Mutating an antibody Fv against the thioesterase YciA

The site on the bacterial acyl-CoA thioester hydrolase YciA asks a binder to match several kinds of chemistry at once. Across loops, strands and a helix, acidic side chains and exposed backbone lie beside aliphatic groups and a tryptophan. Covering the nonpolar surface releases water, but any polar group buried along with it needs a new hydrogen-bond partner. All structures and binding effects here are predictions, and none is measured.

Target sequence: MNEFEQEDPIPQGDLALQITALPRETNGFGDIYGGWLVAQMDLAGTAMASRIAGGRVATVAIDRMAFLVPVAVGAQLSFYTQTVAVGRSSVRLLVEVWSDDPLTSEWRKVTEAVFVFVAIDASGRTRPLATRA

Starting Fv: VH: QVQLQQSDAELVKPGASVKISCKASGYNFKGGFIHWVKQKPEQGLEWIGYIFPGNGKTKYNEKFKGKATLTADKSSSTAYMQLNSLTSEDSAVYFCKMFGSYYWGQGTTLTVSS VL: DIVMTQSQKFMSTSLGNRVSVTCKASQNINYQLAWFQQKPGQSPKTLIYSASIRFSGVPDRFTGSGSGTDFTLTINNVQSEDLAEYFCQQYYSHQLTFGGGTKLEIK

Predicted structure:
Amino acid sequence: MNEFEQEDPIPQGDLALQITALPRETNGFGDIYGGWLVAQMDLAGTAMASRIAGGRVATVAIDRMAFLVPVAVGAQLSFYTQTVAVGRSSVRLLVEVWSDDPLTSEWRKVTEAVFVFVAIDASGRTRPLATRA
Amino acid sequence: QVQLQQSDAELVKPGASVKISCKASGYNFKGGFIHWVKQKPEQGLEWIGYIFPGNGKTKYNEKFKGKATLTADKSSSTAYMQLNSLTSEDSAVYFCKMFGSYYWGQGTTLTVSS
Amino acid sequence: DIVMTQSQKFMSTSLGNRVSVTCKASQNINYQLAWFQQKPGQSPKTLIYSASIRFSGVPDRFTGSGSGTDFTLTINNVQSEDLAEYFCQQYYSHQLTFGGGTKLEIK
């Protein structure tokens, strides 16, 4: 890590989704469900992946996910997607989630993961991306 | 629907300063980068810098450090670019835009004339 | 900095023809490339993003292709309203850079 060149903490990728974390999304401890957050990340990634694929996609993997900062109820969440790789039938997207913490007013990265999607045909079988060209 | 509305054209004298505004609507302003771009007649597009309104972080093209100052007012969802010590080389159309492929403002023409 | 090169400054064609505008990046930018159309006195308008995805309202005669370092905008069945300048832009980095532009003329 270059200490002098340490990057400012800013989102990577295109702004794809913005939502507020509502009380109905909490677990039994009053914290926002990690699973709900993953579902929103998948929705944001699916929207981009389906456009790249020109049709239906399915999520087949989520590479390494770490929840860096808890999400507070009322937090404003922004989801960013960046295309990392496009294979024969697959799309890999980096999905980052950032929050404006309503208590501290600090902008922080909450989580990130690489989502892997595959293009599928009407029968649900894997298809090449090139069939859209 | 996302919209970026810029302030009106400006005619100013050399040595003056100008502040161009970019009012954003249709999304949560704090989570969207605002980039500024310069276009001189018959020349290409030049990136000036960005501001991330959520935390006020800025980054500038080295060419524009000292020339441009980027700020944002979260309460009005408005980004600003101040240009200082104006010369005829600063005469151009200036655009704000969202990061990536998204929306462009309509442009603000700046004319610096003695 | 990531340099975006459009080697063709001018292109001339006839109505109904197909033209291809090229853009080359100095390093791998994956798919973070956009194409813009700009007519005189207007702001740029987004045609293509993510290298190949048409922006809302863009006719299907505009197609984008490529990845990594080599990108192409193809205009099929060129129409009179396509008389414009076409720019590529990378957004792999928040330090945006643009191609020099390609002016399309219709003879």
């Amino acid at each position: 890590m270059n200490e002098f060149e340490q990057e400012d903490p800013i989102p990577q990728g295109d702004l794809a989704l913005q939502i507020t974390a509502l009380p109905r999304e909490t677990n039994g401890f009053g914290d926002i469900y990690g699973g709900w957050l993953v579902a929103q990340m998948d929705l944001a990634g699916t929207a981009m992946a389906s456009r790249i694929a020109g049709g239906r996609v399915a999520t087949v993997a989520i590479d390494r996910m770490a929840f860096l900062v808890p999400v507070a109820v009322g937090a404003q969440l922004s989801f960013y997607t960046q295309t990392v790789a496009v294979g024969r039938s697959s799309v890999r997207l980096l999905v980052e989630v950032w929050s404006d913490d309503p208590l501290t007013s600090e902008w922080r990265k909450v989580t990130e993961a690489v989502f892997v999607f595959v293009a599928i045909d009407a029968s649900g079988r894997t298809r090449p991306l090139a069939t859209r060209a | 629907q996302v919209q970026l509305q810029q302030s009106d054209a400006e005619l100013v004298k050399p040595g003056a300063s100008v502040k161009i505004s970019c009012k954003a609507s249709g999304y949560n302003f704090k989570g969207g980068f605002i980039h500024w771009v310069k276009q001189k007649p018959e020349q290409g597009l030049e990136w000036i810098g960005y501001i991330f309104p959520g935390n006020g972080k800025t980054k500038y093209n080295e060419k524009f450090k000292g020339k441009a100052t980027l700020t944002a007012d979260k309460s009005s969802s408005t980004a600003y670019m101040q240009l200082n010590s104006l010369t005829s080389e600063d005469s151009a159309v200036y655009f704000c835009k969202m990061f990536g492929s998204y929306y462009w403002g309509q442009g603000t023409t700046l004319t610096v004339s003695s | 900095d990531i340099v975006m090169t459009q080697s063709q400054k001018f292109m001339s064609t006839s109505l109904g023809n197909r033209v291809s505008v090229t853009c080359k990046a100095s390093q791998n930018i994956n798919y973070q490339l956009a194409w813009f159309q700009q007519k005189p006195g207007q702001s740029p308008k987004t045609l293509i993003y993510s290298a190949s995805i048409r922006f809302s309202g863009v006719p299907d005669r505009f197609t984008g292709s490529g990845s990594g370092t080599d990108f192409t905008l193809t205009i099929n069945n060129v129409q009179s309203e396509d008389l414009a300048e076409y720019f590529c832009q990378q957004y792999y980095s928040h330090q945006l850079t643009f191609g020099g532009g390609t002016k399309l003329e219709i003879k």

Binder residues are marked VH or VL, and each chain is numbered sequentially. At the start, VH meets the target's D8 to G13 loop and strand residues including L15, Q18, Q76, Y80, D100 and W107. VL lies along target Q82 to V86 and the helix bearing M48, R51 and I52, and also reaches the loop. Each variant is made from the running best and compared with it.

VH Y50K, in CDR-H2, is predicted to be severely damaging. The tyrosine rests against target I10, whereas the lysine variant has no reliable modelled pose. A flexible, charged side chain is probably a poor substitute for a ring beside isoleucine. The starting design remains the running best.

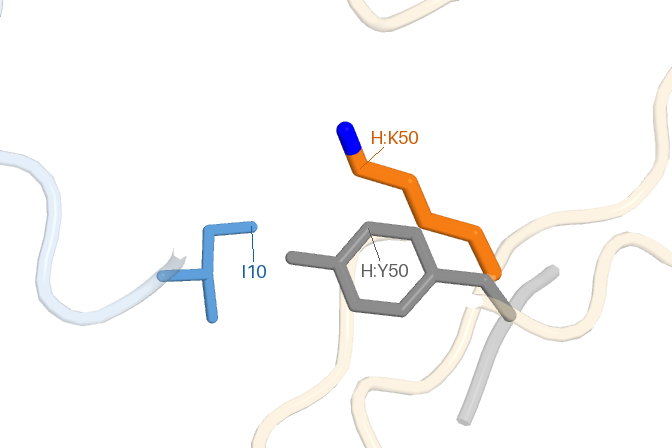
VH Y50K beside target I10, with the old side chain gray, the new one orange and the target blue. Throughout, dashed lines are the polar contacts of just the one model drawn; a bond that most other predictions lack is treated as absent in the text.

With VL N30W + VL Y91H, predicted affinity increases. In CDR-L1, the asparagine only grazes target T83 and V84, while tryptophan lies along the stretch from T83 to V86. In CDR-L3, histidine turns a marginal contact with target D14 into a hydrogen bond. VL Y31 shifts toward target I52, and a backbone hydrogen bond forms from VL Y92 to target Q82 as one from VH G54 to target W107 disappears. Broader nonpolar burial and a partner for the carboxylate could both contribute, and both mutations are carried forward.

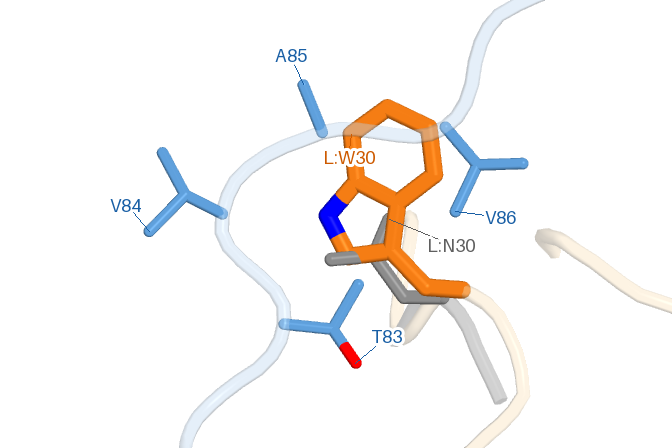
VL N30W by target T83, V84, A85 and V86, with the old binder laid onto the new pose.

VH Y27T + VH G31V is expected to be a much weaker binder. In CDR-H1, threonine gives up the tyrosine's faint contact with target Q18. Valine keeps the glycine's backbone hydrogen bond to target Y80 and adds contact with W107. However, VH K30 comes off that tryptophan, and VH N28 loses its backbone bond to target Q18. The pair may distort the loop, and it is dropped.

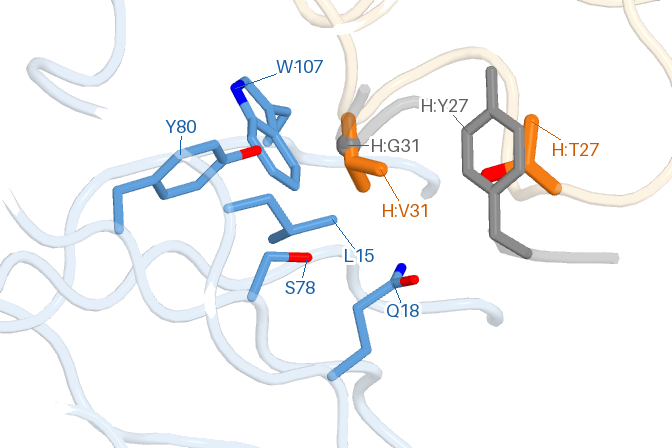
VH Y27T and VH G31V with target L15, Q18, S78, Y80 and W107.

For VH F52L + VL H91Y, predicted affinity decreases sharply. The CDR-H2 phenylalanine sits against target P11 and W107, and the histidine bonds to target D14. The variant cannot be placed with confidence, so its new contacts are unknown. Losing either the flat ring or the hydrogen bond could be costly, and neither mutation is kept.

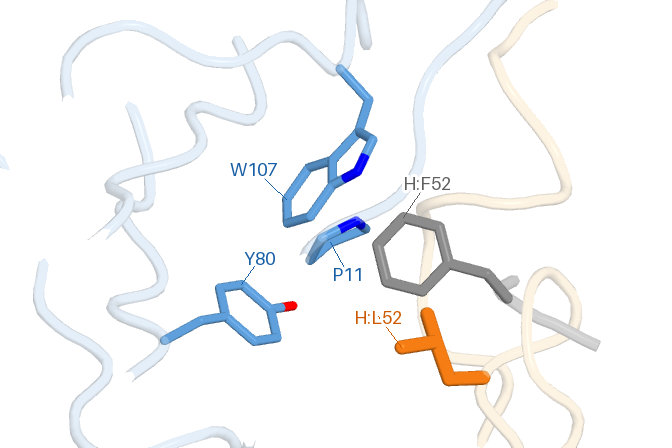
VH F52L near target P11, Y80 and W107.

VH N28Y is predicted to be advantageous. This CDR-H1 asparagine bonds to target Q18 through its backbone and to Q76 through its side chain. Tyrosine preserves the backbone bond, lies against target Q76, D100 and W107, and hydrogen-bonds to D100. As a lone mutation it accounts for the gain, probably because the ring covers more surface while bringing a hydroxyl to the carboxylate. This becomes the running best.

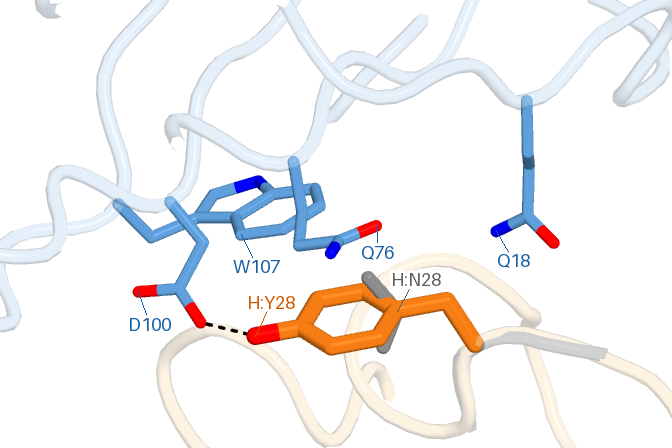
VH N28Y among target Q18, Q76, D100 and W107.

VH Y28K + VH F52W is predicted to be highly damaging. No dependable pose emerges. Lysine removes the ring that meets target Q76, D100 and W107, and tryptophan may be too bulky for the phenylalanine's place by target P11 and W107. Any attraction between lysine and target D100 appears insufficient to rescue the pair, which is discarded.

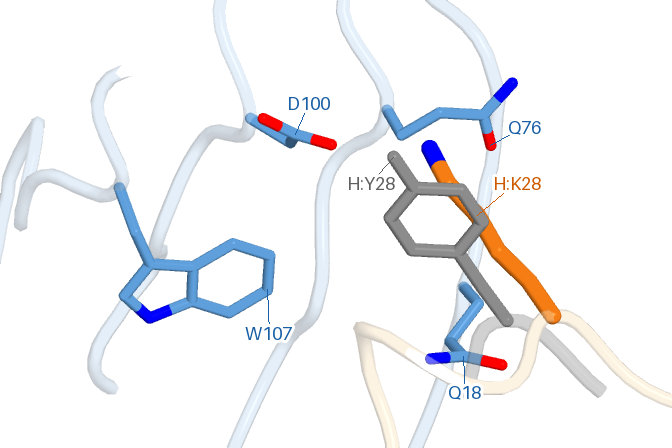
VH Y28K laid onto the earlier design's pose, with target Q18, Q76, D100 and W107.

The variant VH G31P + VL Y92R is expected to be a far weaker binder. Both positions keep their backbone hydrogen bonds. Proline adds contact with target L15 and W107, and the CDR-L3 arginine bonds to the backbone of target T83. Meanwhile, VH Y28 loses its bond to target Q18 and its packing against D100 and W107. As with valine, a larger residue at VH 31 seems to displace its neighbors, although neither is tested alone. The running best stands.

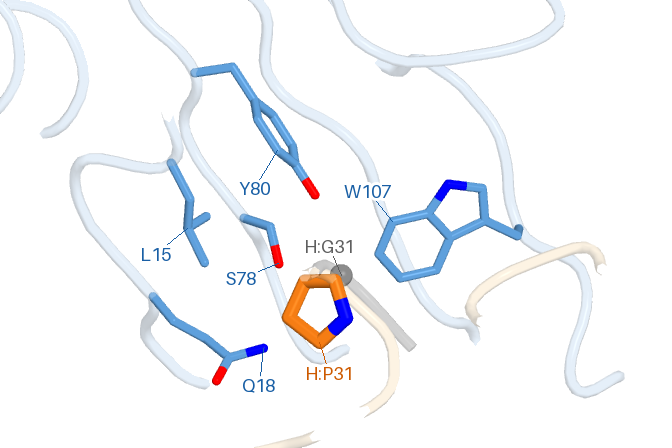
VH G31P with target L15, Q18, S78, Y80 and W107.

With VH Y28N + VL W30D, predicted affinity decreases greatly. Asparagine recovers its bond to target Q76 but no longer reaches D100 or W107. Aspartate only brushes target T83 and V84, leaving the strand without its aromatic cover. The hydrogen bonds from VL H91 to target D14 and VL Y92 to target Q82 also go. Short polar side chains apparently cannot replace these rings together, so both rings stay.

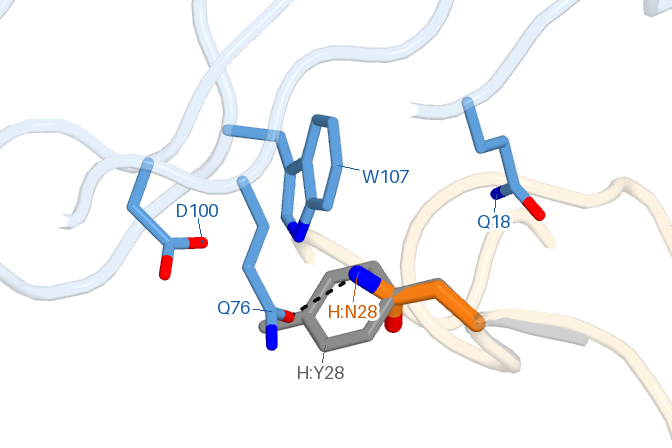
VH Y28N beside target Q18, Q76, D100 and W107.

VH Y28W + VL H91K is predicted to be strongly damaging. Tryptophan keeps the backbone bond to target Q18 but settles against Q18, I19, T20 and Q76, away from D100 and W107. Lysine forms a salt bridge with target D14 in place of the histidine's hydrogen bond, while VL W30 slips off target T83 and V86. The new contacts seem not to repay those displaced, and the variant is set aside.

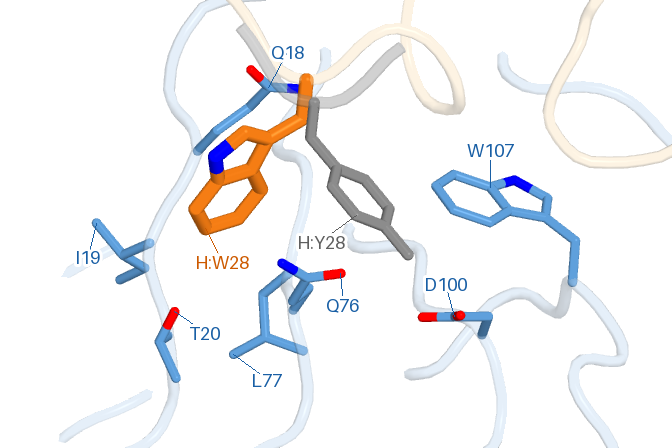
VH Y28W with target Q18, I19, T20, Q76, D100 and W107.

VH G54D + VH F99I is expected to give a much weaker binder. The CDR-H2 glycine lies at the edge of target W107, and the CDR-H3 phenylalanine covers target G13 and D14. With no trustworthy pose for the variant, contacts cannot explain the loss, though an added carboxylate may be unwelcome near this acidic surface. Neither mutation is retained.

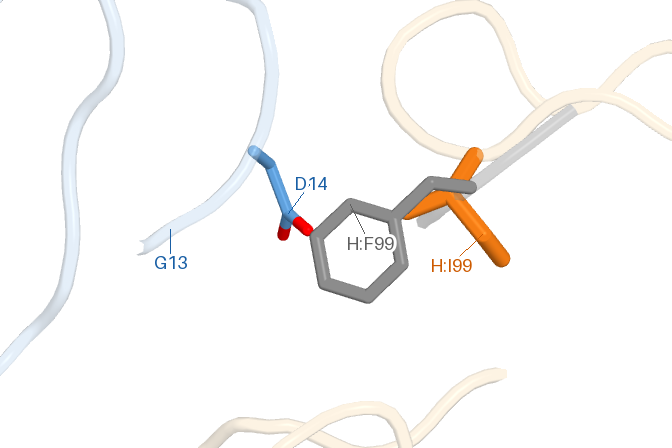
VH F99I by target G13 and D14.

For VH Y28Q + VL S52G, predicted affinity decreases. Glutamine holds the backbone bond and touches target Q18 and Q76, but like asparagine and tryptophan it misses D100 and W107. The CDR-L2 serine has no consistent contact, and glycine only skims target R132. VL Y92 also loses its bond to target Q82. Removing the tyrosine is a plausible cause, and the running best is unchanged.

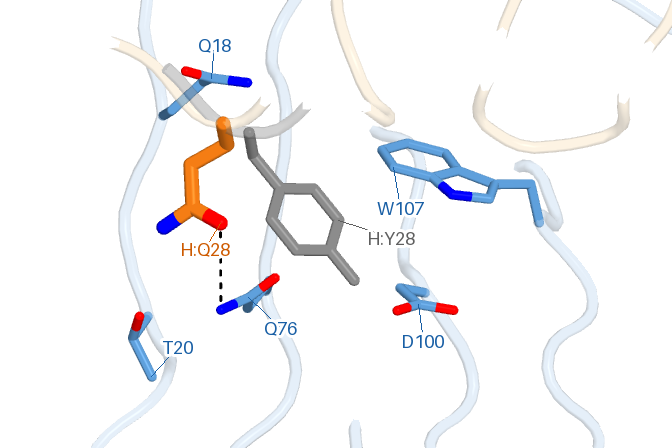
VH Y28Q among target Q18, T20, Q76, D100 and W107.

VH Y27N + VL I53V is predicted to be very damaging. In CDR-L2, valine contacts target R51 as isoleucine does, while the asparagine makes only glancing contact with target Q18 and Q76. The larger change is next door, where VH Y28 lets go of target D100 and W107. Together with the threonine variant, this suggests that VH Y27 supports the shape of CDR-H1 despite hardly meeting the target. The pair is dropped.

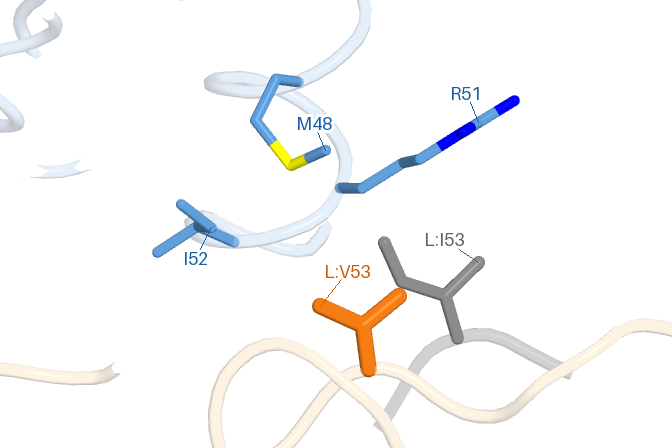
VL I53V beside target M48, R51 and I52.

VH F99Q + VL Y31L is expected to be a stronger binder. Where phenylalanine covers target G13 and D14, glutamine lies against D14 and L15 and hydrogen-bonds to the L15 backbone. An amide plausibly suits this exposed backbone, which a phenyl ring cannot satisfy. In CDR-L1, leucine retains the tyrosine's contacts with target I52 and V86, matching aliphatic with aliphatic, and VL Q32 gains packing against target T83. The contributions cannot be separated, and both mutations enter the running best.

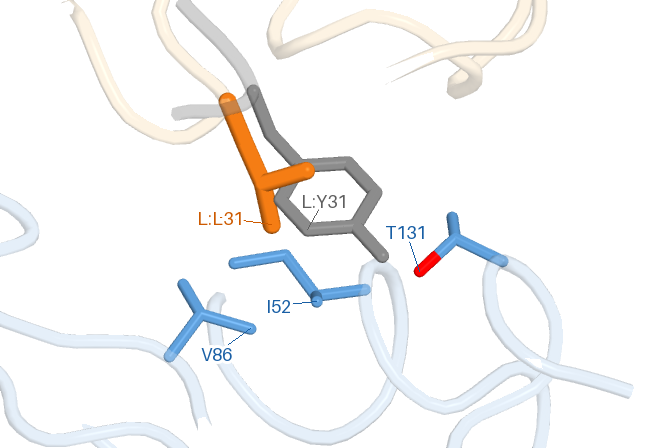
VL Y31L with target I52, V86 and T131.

With VL H94R, predicted affinity decreases. The CDR-L3 histidine rests on target I10 and bonds to the P11 backbone. Arginine bonds to the backbone at target P11 and G13 but leaves I10. Farther away, VL W30 loses target T83 and V84, and VL Q32 loses its bond to T83. The longer side chain may buy its polar contact by shifting VL, so histidine stays.

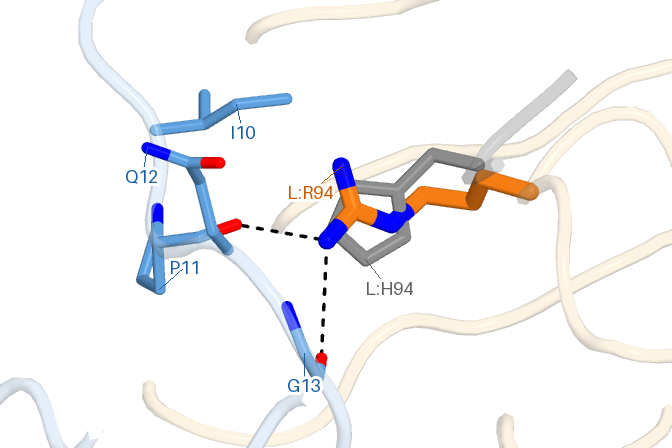
VL H94R along target I10, P11, Q12 and G13.

VH K30R is predicted to be tolerated, with essentially no change. Either CDR-H1 residue forms a salt bridge with target D100 and lies against W107. Arginine adds a bond to the backbone of target S105, while VH K57 loses packing against target D8. Both long cations appear to serve, and lysine is kept.

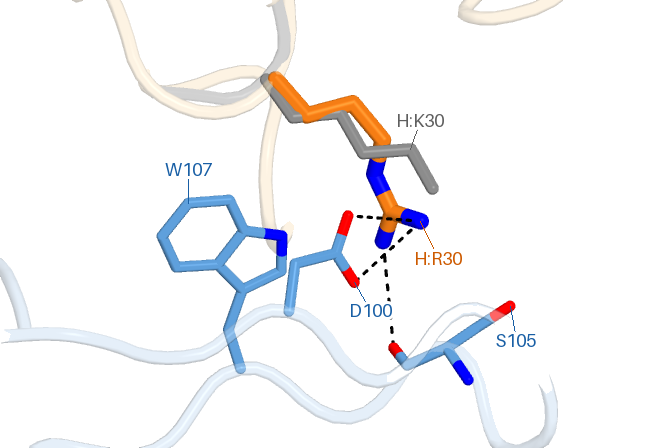
VH K30R near target D100, S105 and W107.

The best design overall carries VH N28Y + VH F99Q + VL N30W + VL Y31L + VL Y91H. It is expected to be a far stronger binder than the start, and its interface is modelled with confidence.

Final Fv: VH: QVQLQQSDAELVKPGASVKISCKASGYYFKGGFIHWVKQKPEQGLEWIGYIFPGNGKTKYNEKFKGKATLTADKSSSTAYMQLNSLTSEDSAVYFCKMQGSYYWGQGTTLTVSS VL: DIVMTQSQKFMSTSLGNRVSVTCKASQNIWLQLAWFQQKPGQSPKTLIYSASIRFSGVPDRFTGSGSGTDFTLTINNVQSEDLAEYFCQQHYSHQLTFGGGTKLEIK

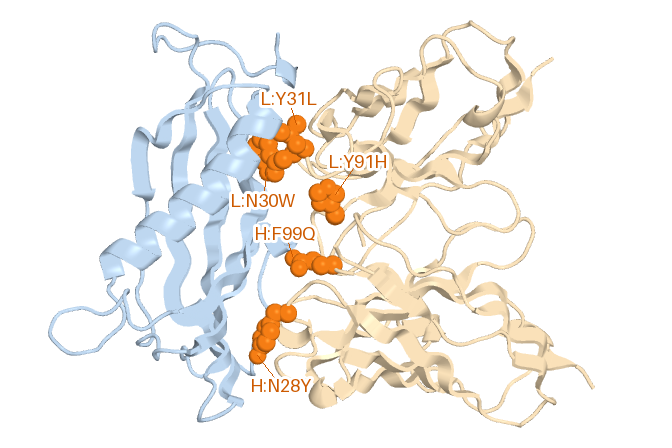
The final complex, with the target pale blue, the binder pale orange and side chains that differ from the start as orange spheres.

On VH, the predictions favor tyrosine at 28, the only gain traced to a single mutation, and lysine or arginine at 30, both facing target D100 and W107. They also favor keeping the rings of VH Y50, VH F52 and VL H94 around target I10 and P11. With less certainty, paired mutations support a broad aromatic at VL 30 along target T83 to V86, leucine at VL 31 against target I52 and V86, histidine at VL 91 for target D14, and glutamine at VH 99 for the target's L15 backbone.

The predictions argue against lysine at VH 50, arginine at VL 94 and, on paired evidence, replacing VH Y27 or VH G31, which seem to keep CDR-H1 in shape. An added hydrogen bond or salt bridge brings no predicted gain here when established packing is lost along with it.